# Mutating a minibinder against a PAS domain-containing protein

The target was a PAS domain-containing protein from Alphaproteobacteria.

Target sequence: MSEHPSIARTREILAVAQDDDLRELLRYWLALHPAARLPERAAFDPLAVPMALPRLVLTEVERDPYRFRVRVMGTAIVTAFGADFTGRYLDEVLPDFESDYSYLHRVEVVETGMPNYRHGDARMSFKLDFAPLERVYLPFASDGERVDMILAMAVYLARHPPAAGRALRRSVPHRVGGMPPR

Starting minibinder: MRRRRRRRRVKVRLEEISRDPRTGESLYKVYIRAEDGNESTIYLRGELPEVLETLRDFLGVDDLEIELIKR

All structures and effects on binding described here came from computation, not experiment.

## Round 1: F58Y

The binder mutation F58Y scored below the starting design, which remained the reference. F58, on the binder's helix, had rested among target P46, L53, L58 and V72. Tyrosine could not be placed with confidence. Its hydroxyl adds length and needs a hydrogen-bond partner, which probably suited this nonpolar patch poorly.

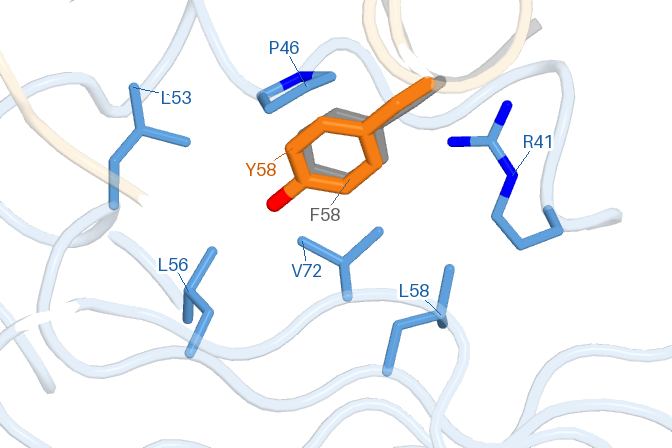
F58Y near target P46, L53, L58 and V72, with the old side chain gray, the new one orange and target residues blue. In every panel, a dashed line is a polar contact in that particular model; a bond that most other predictions lack is treated as absent in the text.

## Round 2: R4E

R4E left predicted affinity about the same and was not kept. The binder's loop arginine had leaned against target A42, whereas glutamate found no lasting partner. Neither that contact nor the positive charge seemed to matter much.

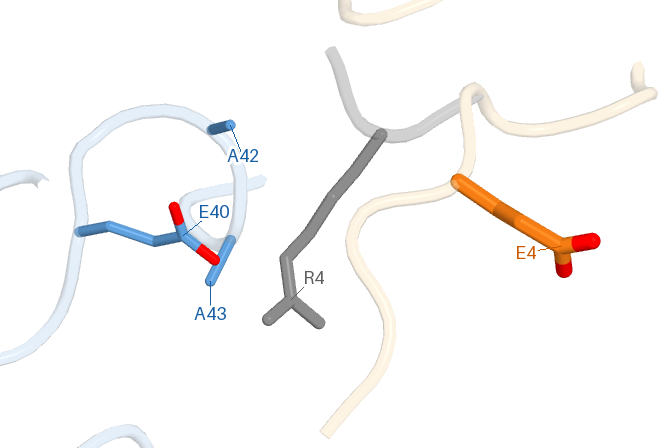
R4E beside target E40, A42 and A43.

## Round 3: R8A/Y43F/F58M

By the model, R8A/Y43F/F58M was far less likely to bind, and it was dropped. In the reference, binder R8 formed a salt bridge with target D45, binder Y43 lay against target T75 and V78, and binder F58 occupied the nonpolar patch. The mutations removed a charge, a hydroxyl and an aromatic ring. With no reliable pose for the variant, their effects could not be separated.

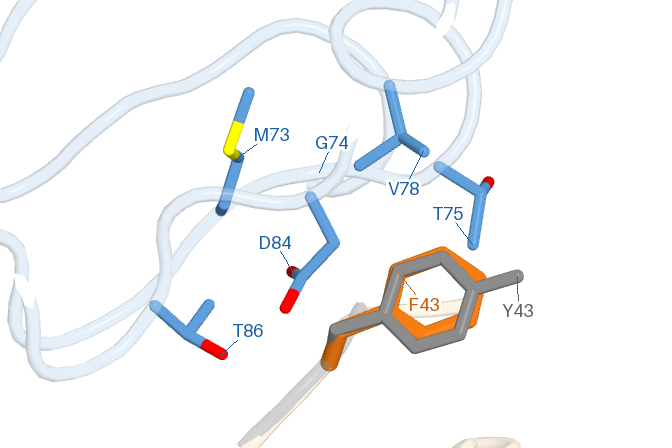
Y43F laid onto the earlier design's pose, near target M73, T75 and V78.

## Round 4: R6M/K29A/R45L

R6M/K29A/R45L scored far below the reference and was discarded. Binder R6 and R45 had made salt bridges with target D45 and D84, respectively, while binder K29 touched target T75. The variant's placement was uncertain. Losing positive charge opposite the aspartates was a plausible cause, but no single mutation could be blamed.

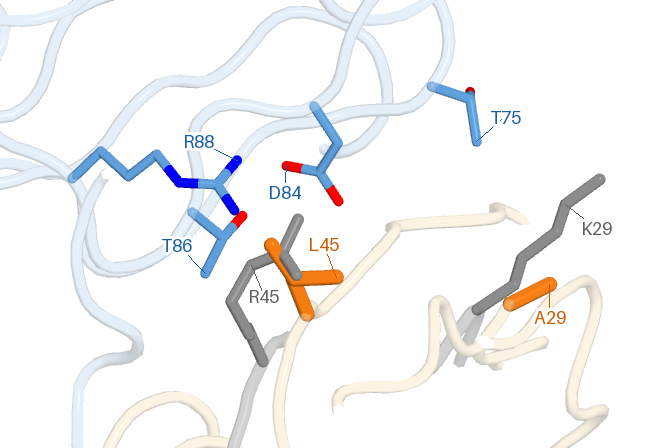
R45L and K29A with target T75, D84, T86 and R88.

## Round 5: R8Y

Predicted affinity fell sharply with R8Y, so the arginine stayed. From a binder loop, R8 had paired with the charge of target D45 and lain along target L47. Tyrosine could offer nonpolar surface but no salt bridge, and the model found no dependable pose. This suggested that the charge mattered, in keeping with round 3.

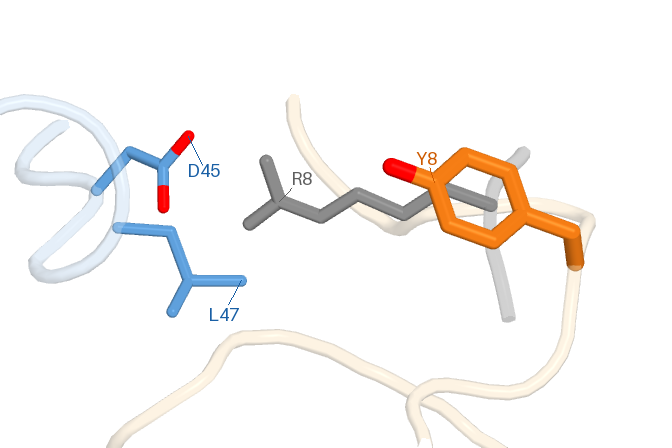
R8Y beside target D45 and L47.

## Round 6: I42W

I42W was predicted to bind much more weakly and was set aside. I42, on the binder's third strand, had fitted against target L53, V72 and G74, between binder residues that hydrogen-bonded to the target's backbone. The variant's pose was unresolved, but tryptophan was probably too bulky to let the backbones meet.

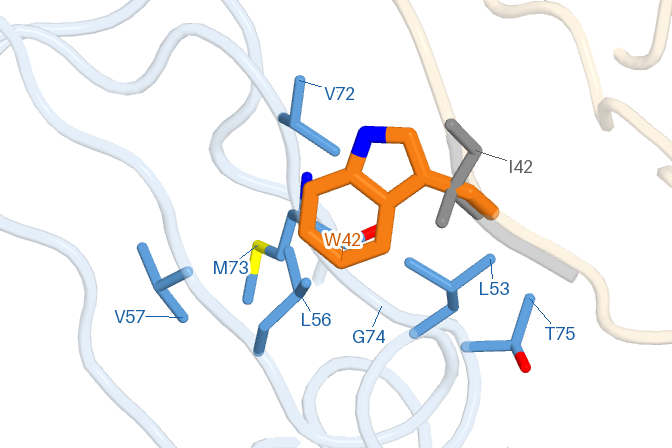
I42W laid onto the earlier design's pose, among target L53, V72, G74 and T75.

## Round 7: L44F

L44F scored below the reference, and leucine was retained. At this position on the binder's third strand, both side chains contacted target V72. The ring gained no new partner and may have fitted less comfortably, though the contacts alone did not explain the decline.

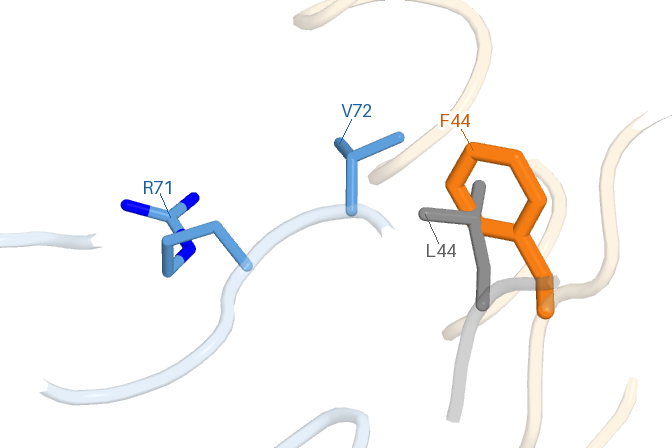
L44F next to target R71 and V72.

## Round 8: L59N

L59N made binding far less likely, by the model, and was not adopted. The leucine on the binder's helix had covered target P46 and L47. Asparagine gave no trustworthy pose, presumably because a short, polar side chain was a poor cover for those nonpolar residues.

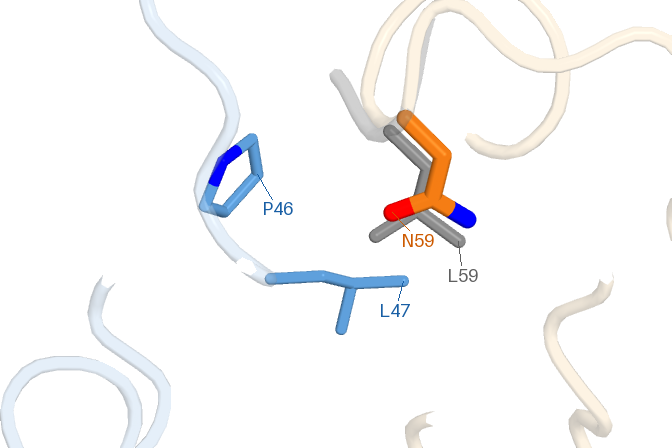
L59N laid onto the earlier design's pose, by target P46 and L47.

## Round 9: F58K

With F58K, predicted affinity decreased steeply, and the reference was unchanged. Lysine replaced the binder ring that had sat among target P46, L53, L58 and V72, and the complex could not be modelled confidently. Burying a charge there would likely cost more than burying tyrosine's hydroxyl, consistent with a larger drop than in round 1.

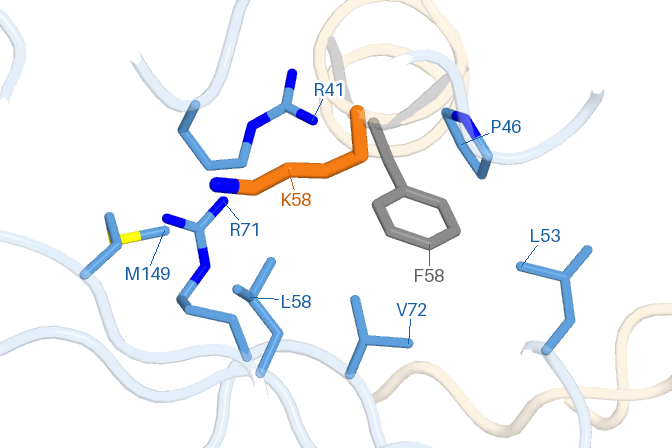
F58K laid onto the earlier design's pose, among target P46, L53, L58 and V72.

## Round 10: I32V

I32V scored level with the reference and was not carried forward. On the binder's second strand, isoleucine and valine alike only grazed target L47 and L53. Trimming a methyl group from so marginal a contact apparently cost little.

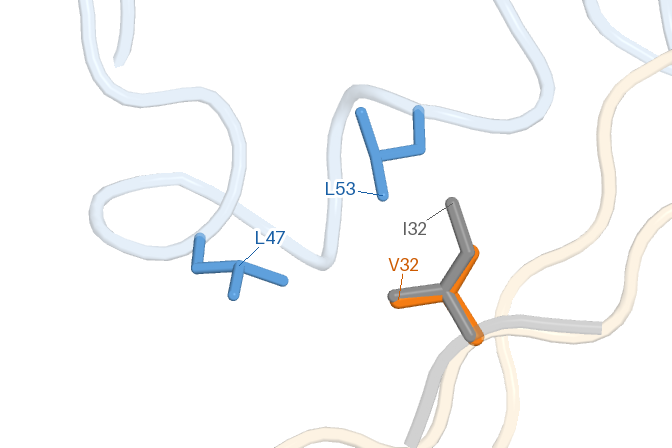
I32V near target L47 and L53.

## Round 11: L27Y/I42F/F58Y

The model predicted weaker binding for L27Y/I42F/F58Y, which was dropped. Binder L27 had touched target D84, while binder I42 and F58 shared target L53 and V72. All three side chains grew, and the resulting pose was uncertain. Since F58Y alone had already scored below the reference, little could be concluded about the other two.

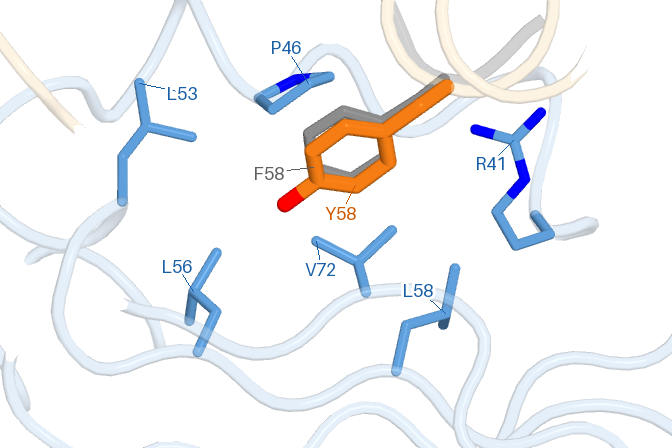
F58Y with target P46, L53, L58 and V72.

## Round 12: Y43M

Y43M was predicted to bind more tightly and became the reference. Like tyrosine, methionine on the binder's third strand made a backbone-to-backbone hydrogen bond with target M73 and lay against target T75 and V78. The unchanged contacts did not explain the gain, although a flexible side chain may have settled onto that surface more easily than a rigid ring.

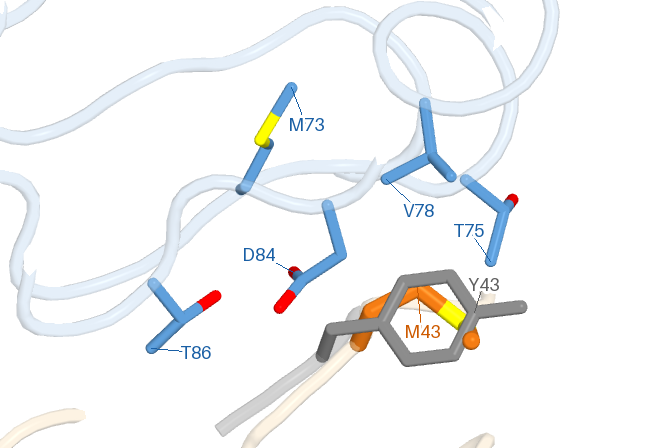
Y43M near target M73, T75 and V78.

## Round 13: M1S/L44G/F58V

M1S/L44G/F58V scored far below the new reference and was discarded. The binder's first residue lost a faint contact with target S142. Glycine at binder position 44 gave up target V72 and only brushed T86. Valine at binder position 58 kept target V72 and made a backbone hydrogen bond to target R41, but no longer reached P46, L53 or L58.

Binder D57 also gained a salt bridge with target R41. The new polar contacts apparently could not offset the lost nonpolar packing, though each mutation's share was unknown.

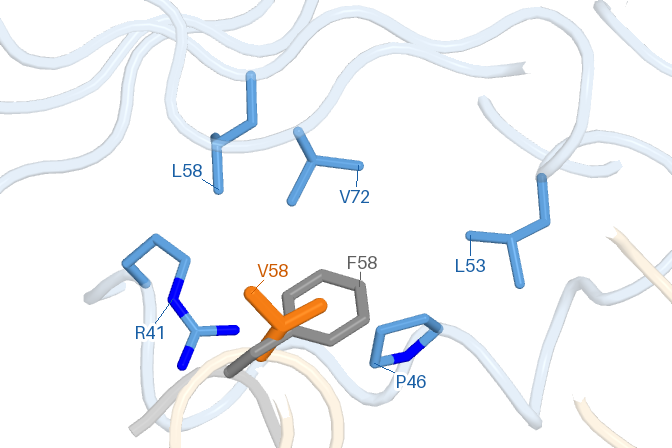
F58V with target R41, P46, L53, L58 and V72.

## Round 14: A34L

Predicted affinity increased with A34L, which joined Y43M in the reference. Both alanine and leucine in this binder loop touched target P50, and the larger side chain probably covered the proline ring more fully. The gain came even though binder L59 lost contact with target P46.

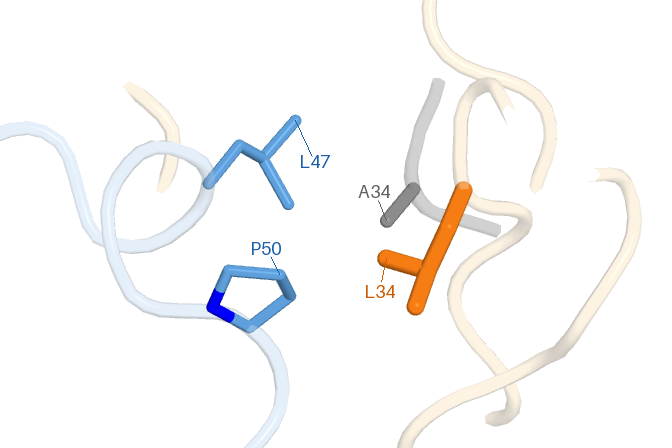
A34L beside target L47 and P50.

## Round 15: R2V/R8M/F58L

R2V/R8M/F58L was much less likely to bind, by the model, and was not kept. Binder R2 had no stable target partner, but R8M removed a salt bridge to target D45, and F58L took the aromatic ring from the nonpolar patch. No reliable pose emerged. Earlier rounds made the latter two the likelier causes, without isolating either substitution.

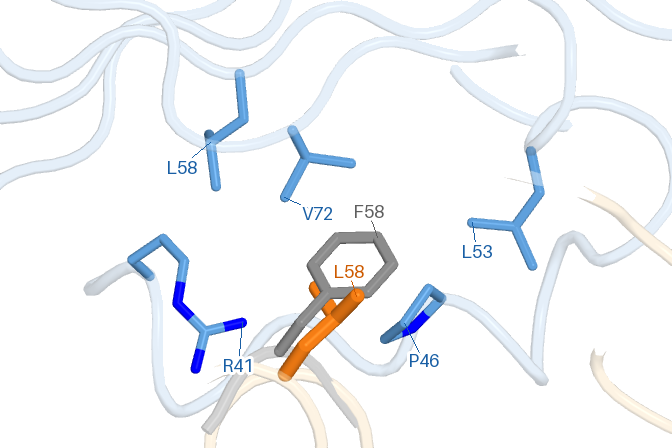
F58L among target P46, L53, L58 and V72.

## Round 16: L27D/S40P/T54F

L27D/S40P/T54F scored above the reference and replaced it. On the binder's helix, T54 had only skimmed target R71, whereas phenylalanine lay against both R71 and V72. Proline in the binder's loop gave up serine's hydrogen bond to the backbone of target P50, kept contact with L53 and also met P54. Binder D27 put a negative charge near target D84, which would normally repel it.

Elsewhere, binder I32 settled against target L53, binder T41 gained a backbone-to-backbone hydrogen bond with target T75, and binder M43 traded target V78 for D84. Binder R45 lost its salt bridge with target D84, and binder R6 its hydrogen bond to the backbone of target A43. Better nonpolar packing and backbone pairing may have outweighed these losses, but no mutation could be credited individually.

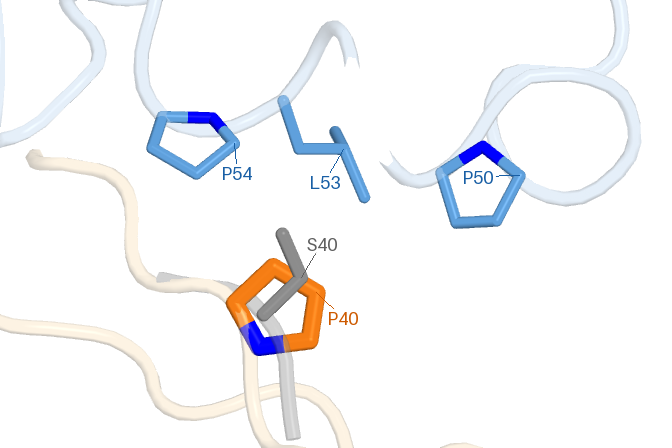
S40P beside target P50, L53 and P54.

## Round 17: R2E

R2E made no appreciable difference to predicted affinity and was not adopted. Near the binder's N-terminus, arginine had lightly touched target E40 and A42, while glutamate held no consistent contact. Binder R6 regained its hydrogen bond to the backbone of target A43. As in round 2, reversing a peripheral charge seemed unimportant.

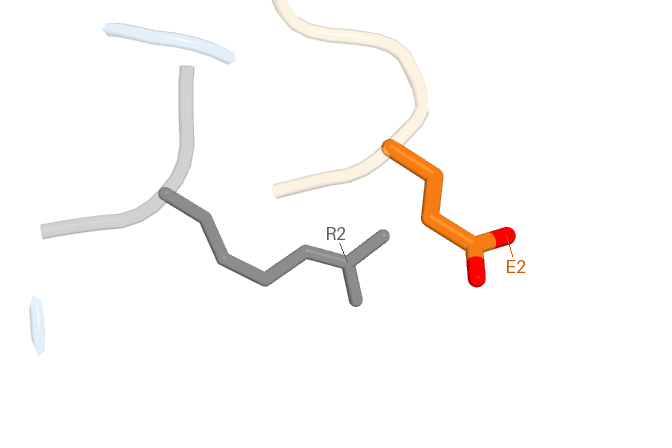
R2E, with the old binder laid onto the new pose and no target residue close enough to draw.

## Round 18: P40W

P40W was predicted to bind far more weakly, so proline stayed. Tryptophan kept the binder loop's contacts with target L53 and P54 and added P50 and M51, while binder L34 reached target L47. However, binder I32 came away from target L53, and binder T41 lost its backbone pairing with target T75. The large ring probably wedged the neighboring strand out of place, at a cost that the added contacts could not repay.

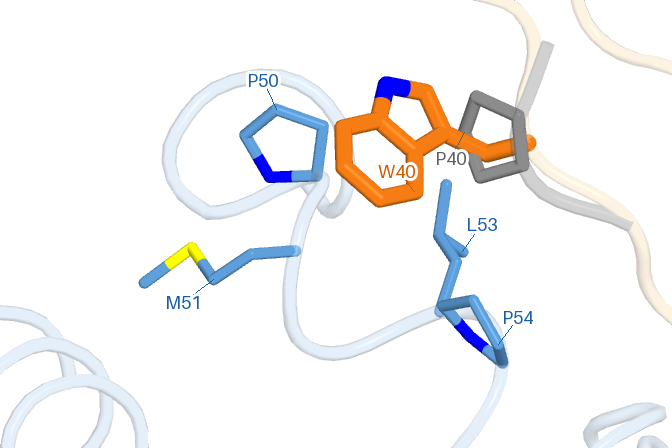
P40W with target P50, M51, L53 and P54.

## The final design

The best design was the reference from round 16, carrying L27D/A34L/S40P/Y43M/T54F. It scored far above the starting design, and its interface was predicted with confidence.

Final sequence: MRRRRRRRRVKVRLEEISRDPRTGESDYKVYIRLEDGNEPTIMLRGELPEVLEFLRDFLGVDDLEIELIKR

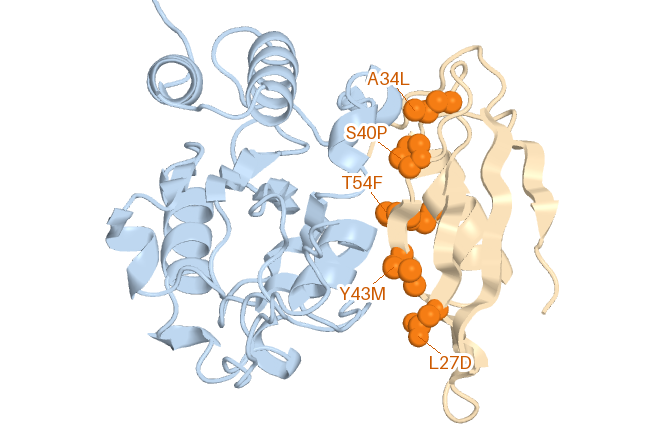
The final complex, with the target pale blue, the binder pale orange and side chains that differ from the start as orange spheres.

## What the predictions favor for this target

The predictions favored a nonpolar core against target P46, L47, L53, L58 and V72. At binder position 58, every variant that replaced phenylalanine scored lower, although only tyrosine and lysine were tried alone. Around it, the model preferred I42 to tryptophan, L44 to phenylalanine and L59 to asparagine. Leucine at binder position 34 suited target P50 better than alanine did.

Beside this core, the binder's third strand paired through T41 and M43 with the backbone of target T75 and M73. Methionine was favored over tyrosine at binder position 43, and position 40 suited a compact residue. P40 and F54 made plausible nonpolar contacts, but their support came from a combined mutation. D27 arrived with them and, lying near target D84, should not be assumed helpful.

Positive charge was favored opposite target D45, most clearly at binder R8. The evidence for binder R6 was less direct, and the salt bridge from binder R45 was absent from the best design. Binder positions 2 and 4 tolerated charge reversal, and position 32 accepted valine.

The predictions argued against putting polar or charged groups into the core, shrinking its side chains, removing R8, or crowding the paired strand with tryptophan at binder position 40 or 42.